# Tuning a minibinder against a PIN domain protein

Our starting design is a 77-residue minibinder that lays its first and third helices against a mostly helical patch of its target, a PIN domain-containing protein from Pseudomonadota.

Target: MKGYLLDTNYLIYLADPNANPTKKAEVLQDLALKLEDPETLLFLTPLIRYEVLRGVEWDNIEKLNTLKSALKAFQTIDINDDIADLARNLFRLDKANQKNGSKKVIEKYQFDMFHFATAKENDLEILSKDRDMTAIENLFKKI

Starting binder: NIIPILIFLAEILLPFLPESDDSEKARRDRAQLEKLLRQLQAIEESSNDDGDDPKDEEEYQKLRKEFIRFIRRLVKQ

The two are predicted to dock like this:
């Protein structure tokens, strides 16, 4: 049994009808390959759902409903205390490693720490497009 | 059971395909996708309460393999 956590960009390329068609085709091919195994499990979290949906313009109800329907196809893993504790330690270690005061662009990175922690606590592989988890992976190795 | 995921994939593939009047290949691909979507929906509806009919399971596995091969052909090069 192989479990995957679909991150925000992967889901957007997959489900958004206006997404870049080359990227959408790459994601579709990757997903189809994984679905050849009938025991494949695909998950998201409420935080991933929030991240996907918050980008829709306020008055674009059609796009919002399209993306909401797409997300229903996947199972949801709740974010529990163990996931939050791991994400917190990743954040605290990263902050401790920054020398001259950190940049203010930590918010997106914090979301990625939660996605990483969810995957580690649930033994999942993250499916991502245009995202690099290497820095967070390196932090995890030092915990 | 990945039937809901396969139905979702069929639904997002419809607008991804070229229009039916762009070519004979586009026409055939759309027709096949629509056929596969209808078959998936029918299996999902028939599996509601009667449970584990072995014939339904065999039909499901055949359709699943056919659909995944179709998707891979469609998006590959």
């Amino acid at each position: 049994m192989k479990g995957y956590l679909l991150d925000t960009n992967y889901l957007i390329y997959l489900a958004d009808p206006n997404a870049n068609p080359t990227k959408k085709a790459e994601v579709l091919q990757d997903l189809a390959l994984k679905l050849e195994d009938p025991e494949t499990l695909l998950f998201l979290t409420p935080l991933i759902r929030y991240e996907v949906l918050r980008g829709v313009e306020w008055d674009n109800i059609e796009k919002l409903n399209t993306l909401k329907s797409a997300l229903k196809a996947f199972q949801t893993i709740d974010i529990n205390d163990d996931i939050a504790d791991l994400a917190r330690n990743l954040f605290r270690l990263d902050k401790a490693n920054q020398k001259n005061g950190s940049k203010k662009v930590i918010e997106k990175y914090q979301f990625d720490m939660f996605h990483f922690a969810t995957a580690k606590e649930n033994d999942l592989e993250i499916l991502s497009k245009d995202r690099d988890m290497t820095a967070i992976e390196n932090l995890f190795k030092k915990i | 059971n990945i039937i809901p995921i396969l139905i979702f994939l069929a639904e997002i593939l419809l607008p991804f395909l070229p229009e039916s009047d762009d070519s004979e290949k586009a026409r055939r691909d759309r027709a096949q996708l629509e056929k596969l979507l209808r078959q998936l929906q029918a299996i999902e509806e028939s599996s509601n309460d009667d449970g584990d009919d072995p014939k339904d399971e065999e039909e499901y596995q055949k359709l699943r393999k056919e659909f995944i091969r179709f998707i891979r052909r469609l998006v590959k090069q």

Binder helix 1 brings I5, F8, L9, I12 and F16 to a largely nonpolar surface that includes target L14, L28, L31, A73 and F74. Helix 3 follows target L28 through P38, using R64, I68, I71, R72 and V75.

Every structure and outcome here is a computed prediction, not a lab measurement. Each mutant is compared with the template, the best design so far.

## I to Y at position 2, R to I at position 72

Binder I2 grazes target L35 and T40, while R72 lies against target A32 and L33 and forms a salt bridge with E36. The pair is predicted to boost binding and becomes the template.

Y2 settles against target L35, P38 and T40 and hydrogen bonds to the backbone of D37, P38 and T40. I72 keeps arginine's neighbors without the salt bridge. A better-anchored loop could explain the gain, though either substitution may contribute.

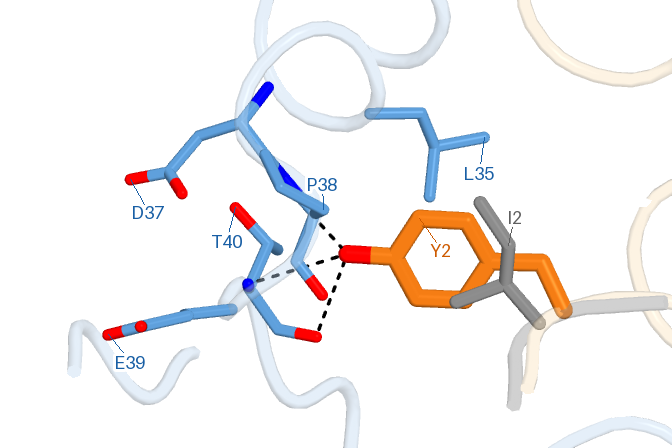
I to Y at position 2 near target L35, P38 and T40, with the old side chain gray, the new one orange and target residues blue. These views use one predicted model apiece and draw its polar contacts as dashes; only those that persist from model to model count as bonds in the text.

## F to Y at position 16, R to T at position 64

Binder F16 touches target P21, K24 and A25; R64 hydrogen bonds to the backbone of target L35 and E36 and rests on P38. Predicted binding is weaker, so the template stays.

Y16 retains only target K24, and T64 seems too short to reach. Either loss could be responsible.

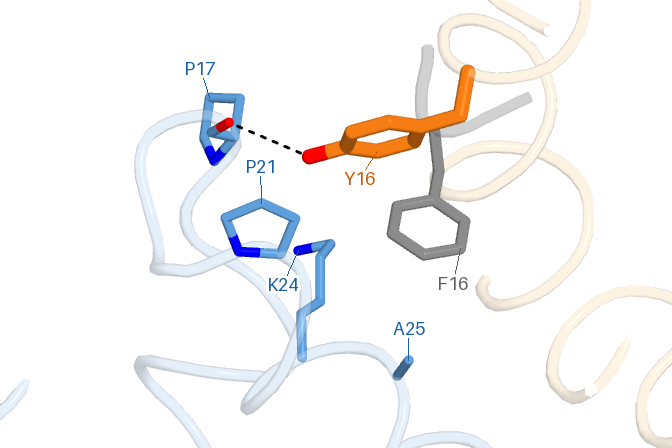
F to Y at position 16, beside target P21, K24 and A25.

## I to T at position 5

Binder I5 sits against target A73 and F74. Threonine is predicted to diminish binding and is dropped.

T5 trades that packing for a hydrogen bond to the target's A73 backbone, apparently too little compensation here.

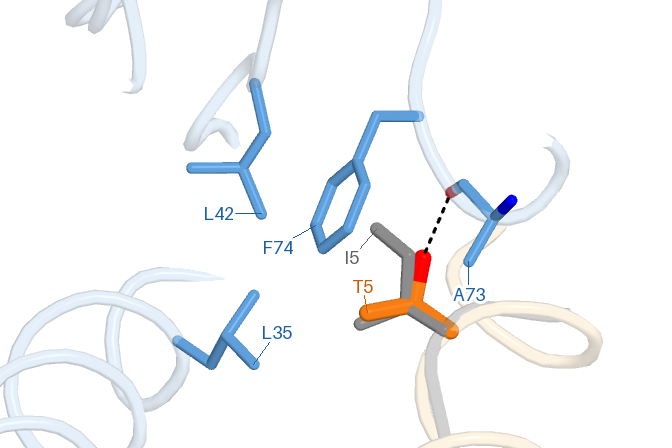
I to T at position 5, near target L42, A73 and F74.

## L to F at position 13

Binder L13 just brushes target L28. Predicted binding falls sharply, and leucine stays.

F13 presses on target L28, but binder L9 loses target L31, and F16 loses P21 and A25. The bulky ring may be propping the helix away.

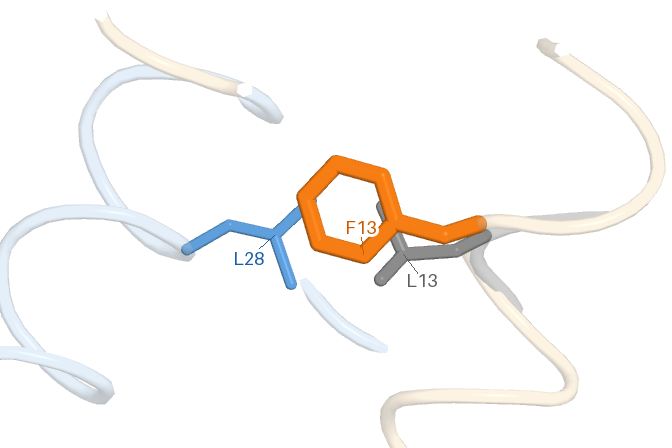
L to F at position 13, with target L28.

## L to A at position 9

Binder L9 rests against target L31. With alanine, predicted binding is much weaker, leaving the template unchanged.

A9 only skims target L28, and binder F8 loses target A73. L13 picks up target L28, but a methyl group probably leaves too much nonpolar surface uncovered.

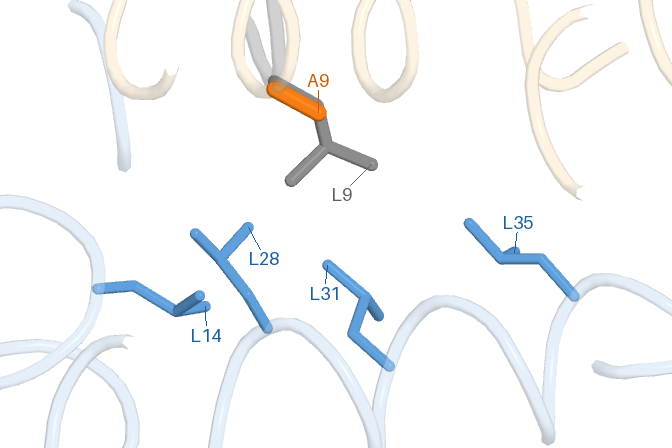
L to A at position 9, among target L28, L31 and L35.

## P to L at position 4, I to A at position 72

Binder P4 lightly touches target A73, while I72 covers target A32, L33 and E36. These substitutions are predicted to diminish binding and are discarded.

L4 remains peripheral, A72 makes no lasting contact, and binder Y2 shifts its hydrogen bonds, leaving target D37 and T40 for L35. Lost packing at 72 is a plausible cause.

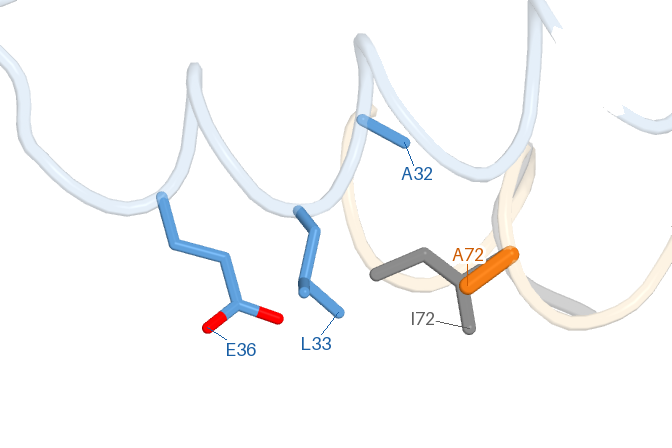
I to A at position 72, facing target A32, L33 and E36.

## L to V at position 9, R to G at position 64

Binder L9 meets target L31, and R64 holds the backbone of target L35 and E36. Predicted binding weakens, so neither substitution is kept.

V9 only grazes target L28, L31 and L35, G64 loses touch, and Y2 shifts as before. Both positions lose reach, so either could account for the decline.

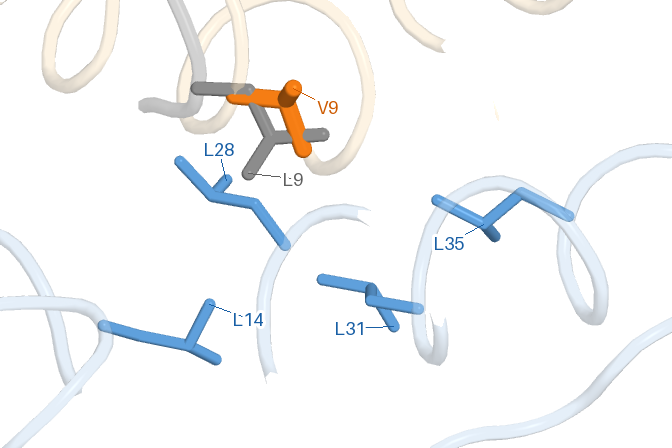
L to V at position 9, near target L28, L31 and L35.

## L to M at position 9, I to V at position 71

Binder L9 contacts target L31, and I71 contacts target A32. Predicted binding is stronger, making this mutant the template.

M9 spreads across target L28, L31, A32 and L35, V71 keeps A32, and binder L13 gains target L28. Flexible methionine seems suited to this leucine-rich surface, though the smaller valine may also help.

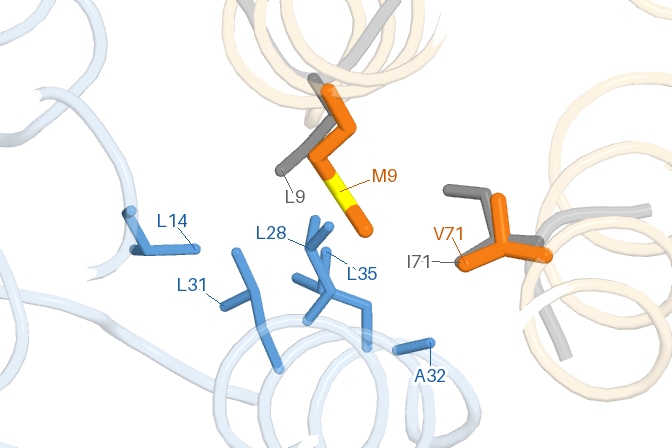
L to M at position 9 and I to V at position 71, with target L28, L31, A32 and L35.

## S to M at position 20

Binder S20 sits in a loop with no consistent target contact. Predicted binding is essentially unchanged, and serine stays.

M20 does not engage the target either, which probably explains the indifference.

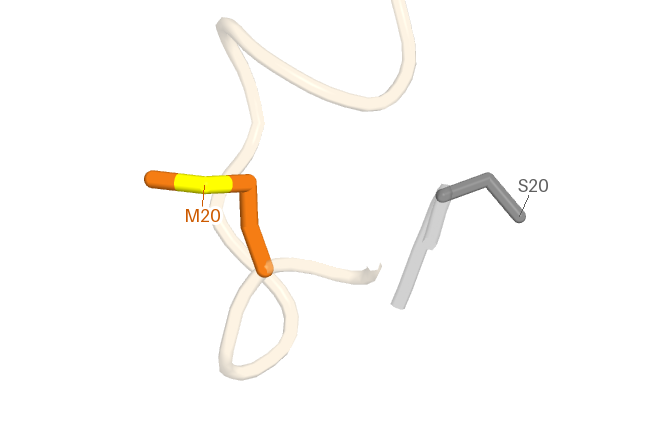
S to M at position 20, with the old binder overlaid on the new pose and no target residue close enough to draw.

## I to W at position 5, I to L at position 72

Binder I5 touches target A73 and F74; I72 touches target A32, L33 and E36. The pair is predicted to diminish binding greatly and is set aside.

W5 keeps the same partners, L72 swaps target E36 for Q29, and binder M9 loses target L28. Tryptophan may crowd the interface, but these modest contact changes hardly explain so large a drop.

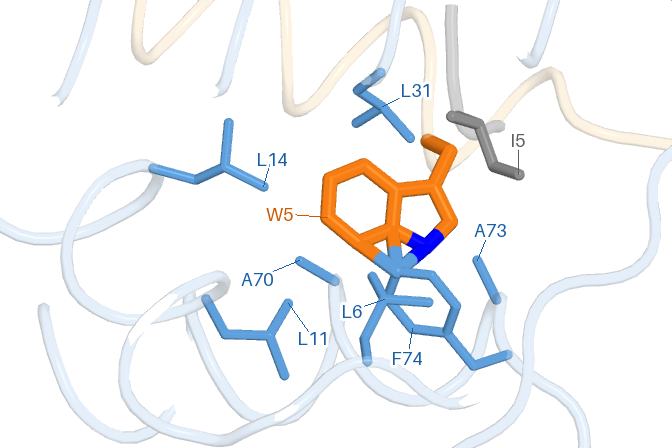
I to W at position 5, among target L14, L31, A73 and F74.

## I to T at position 5, alongside M9 and V71

In the current template, binder I5 still lies against target A73 and F74. Predicted binding is weaker with threonine, so isoleucine remains.

Again, a hydrogen bond to the target's A73 backbone replaces the packing, suggesting that the nonpolar contact is worth more.

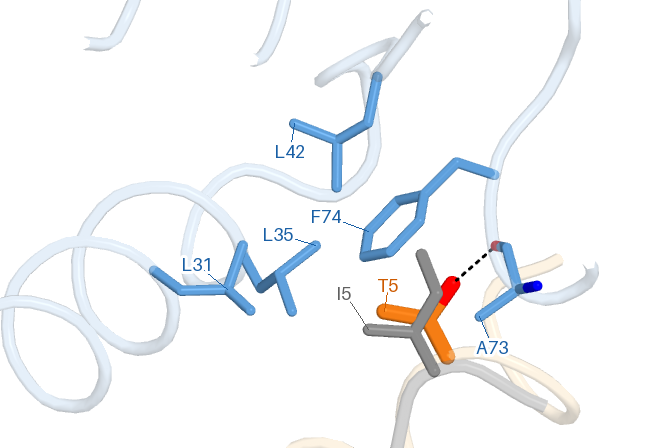
I to T at position 5, with target L35, L42, A73 and F74.

## F to N at position 8, I to G at position 72

Binder F8 reaches target L14, A15, A70 and F74, while I72 spans target A32, L33 and E36. Predicted binding drops steeply, and the template stands.

N8 touches target A70 and A73 and hydrogen bonds to the A70 backbone, while G72 loses contact. Both helices give up hydrophobic surface, and glycine may also loosen helix 3.

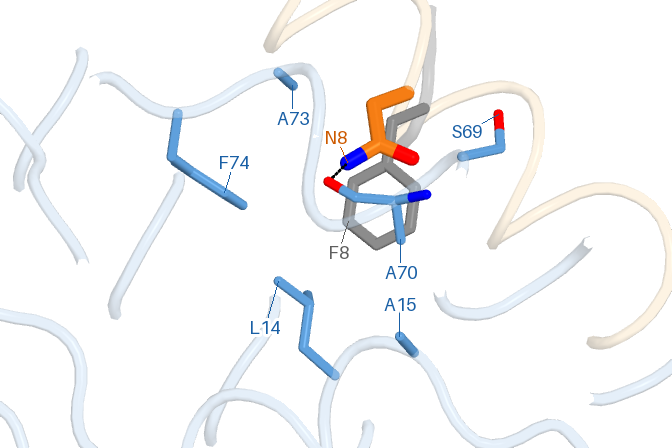
F to N at position 8, near target L14, A70, A73 and F74.

## I to F at position 5, Q to N at position 61

Binder I5 rests on target A73 and F74, and Q61 skims target P38. This mutant is predicted to diminish binding and goes no further.

F5 reaches target L14, L31, L35 and F74, while N61 stays marginal. Binder Y2 moves from target D37 and P38 toward L42 and A73, so the ring's extra contacts may come at the cost of that anchor.

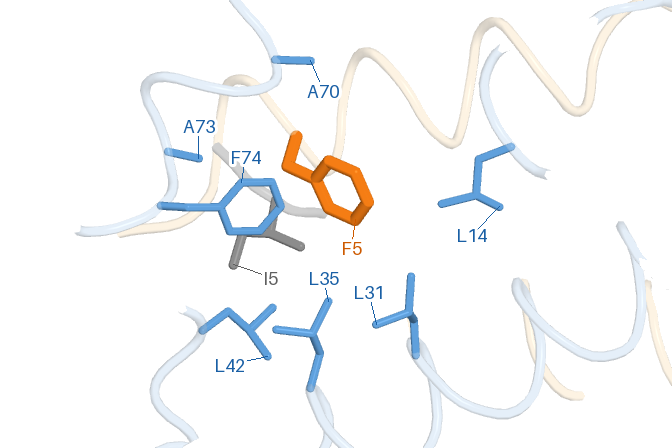
I to F at position 5, among target L14, L31, L35 and F74.

## M to R at position 9

Binder M9 lies across target L28, L31, A32 and L35. Arginine makes predicted binding far weaker, and methionine stays.

The mutant has no reliably modelled placement on the target. Burying a charge among leucines is the likely problem.

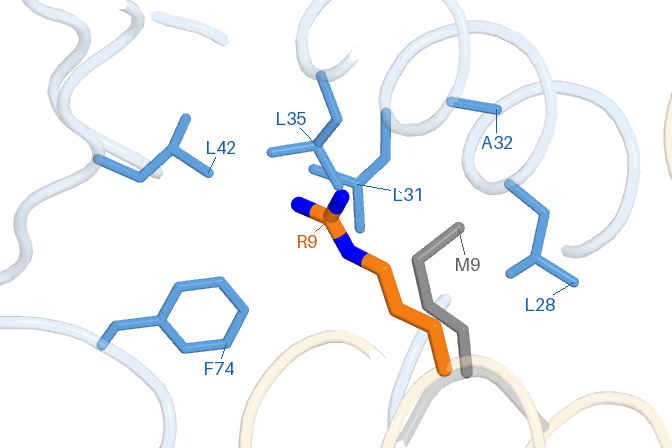
M to R at position 9, overlaid on the earlier design's pose with target L28, L31, A32 and L35.

## F to L at position 8

Binder F8 contacts target L14, A15, A70 and F74. Leucine is predicted to boost binding and joins the template.

L8 keeps only target A70 and F74, while binder I12 gains target K24. A smaller hydrophobic side chain may let the helix seat better, though the contacts alone do not settle this.

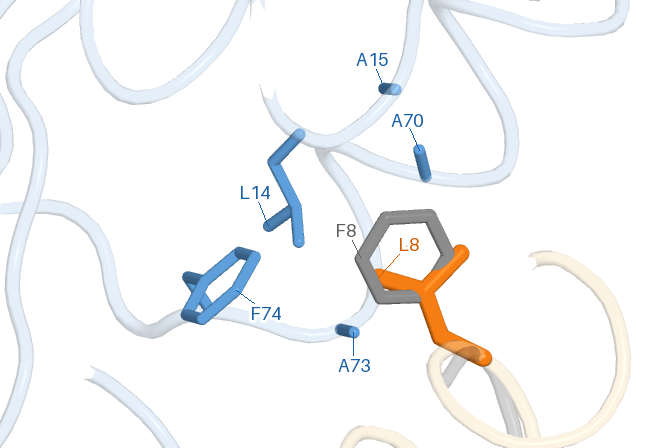
F to L at position 8, beside target L14, A15, A70 and F74.

## P to E at position 15, V to I at position 71

Binder P15 has no regular target partner, and V71 touches target A32. Predicted binding is weaker, so both substitutions are dropped.

E15 brushes target P17, and I71 keeps A32. Binder F16 gains target P21 and A25 as I12 loses K24. These exchanges offer no clear explanation.

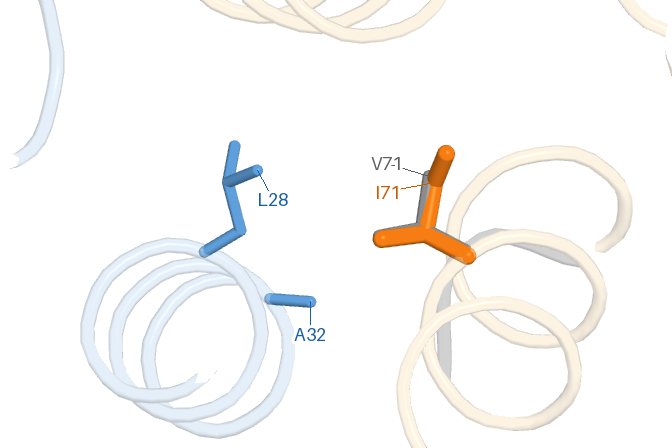
V to I at position 71, with target L28 and A32.

## P to L at position 4, I to T at position 5

Binder P4 now rests on target A73, and I5 on target A73 and F74. Predicted binding holds about level, and the template is retained.

L4 keeps target A73. T5 hydrogen bonds to that residue's backbone and this time also nestles against target L42 and F74. That packing may be why threonine is tolerated here.

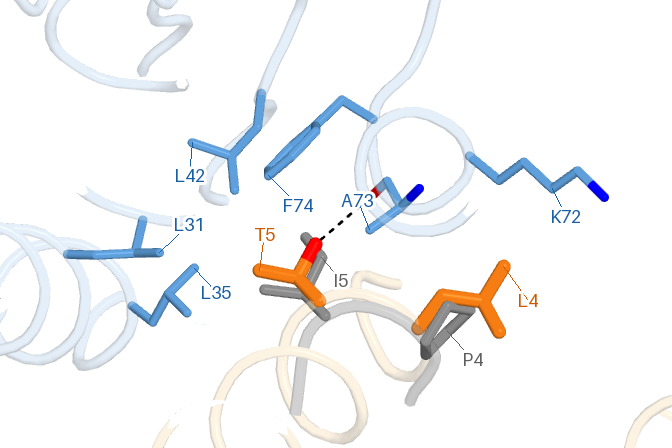
P to L at position 4 and I to T at position 5, near target L42, A73 and F74.

## What this target wants

The best design carries Y2, L8, M9, V71 and I72. Its predicted binding is far stronger than the starting design's, and its interface is modelled with confidence.

Final binder: NYIPILILMAEILLPFLPESDDSEKARRDRAQLEKLLRQLQAIEESSNDDGDDPKDEEEYQKLRKEFIRFVIRLVKQ

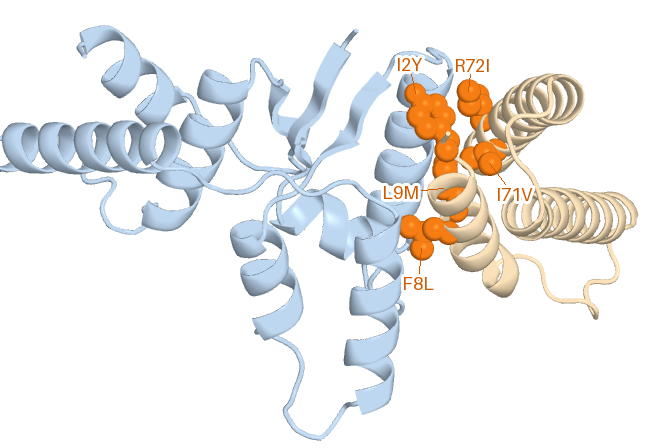
The final complex, with the target pale blue, the binder pale orange and side chains that differ from the start as orange spheres.

The predictions favor medium-sized, nonpolar side chains along binder helix 1: isoleucine at 5 and leucine at 8 against target F74, methionine at 9 across target L28, L31 and A32, and leucine at 13 beside L28. I12 and F16 extend the contact toward target K24.

On helix 3, the favored design covers the helix around target A32 with I68, V71, I72 and V75. Y2 and R64 supply hydrogen bonds to the target backbone between L35 and T40. The evidence for 2, 64, 71 and 72 comes only from paired substitutions.

The predictions argue against a short or charged residue at binder position 9, phenylalanine at 13, and threonine alone at 5. Mutants with aromatic rings at 5, or shortened side chains at 64 or 72, also fare poorly. Fit appears to matter more than sheer bulk.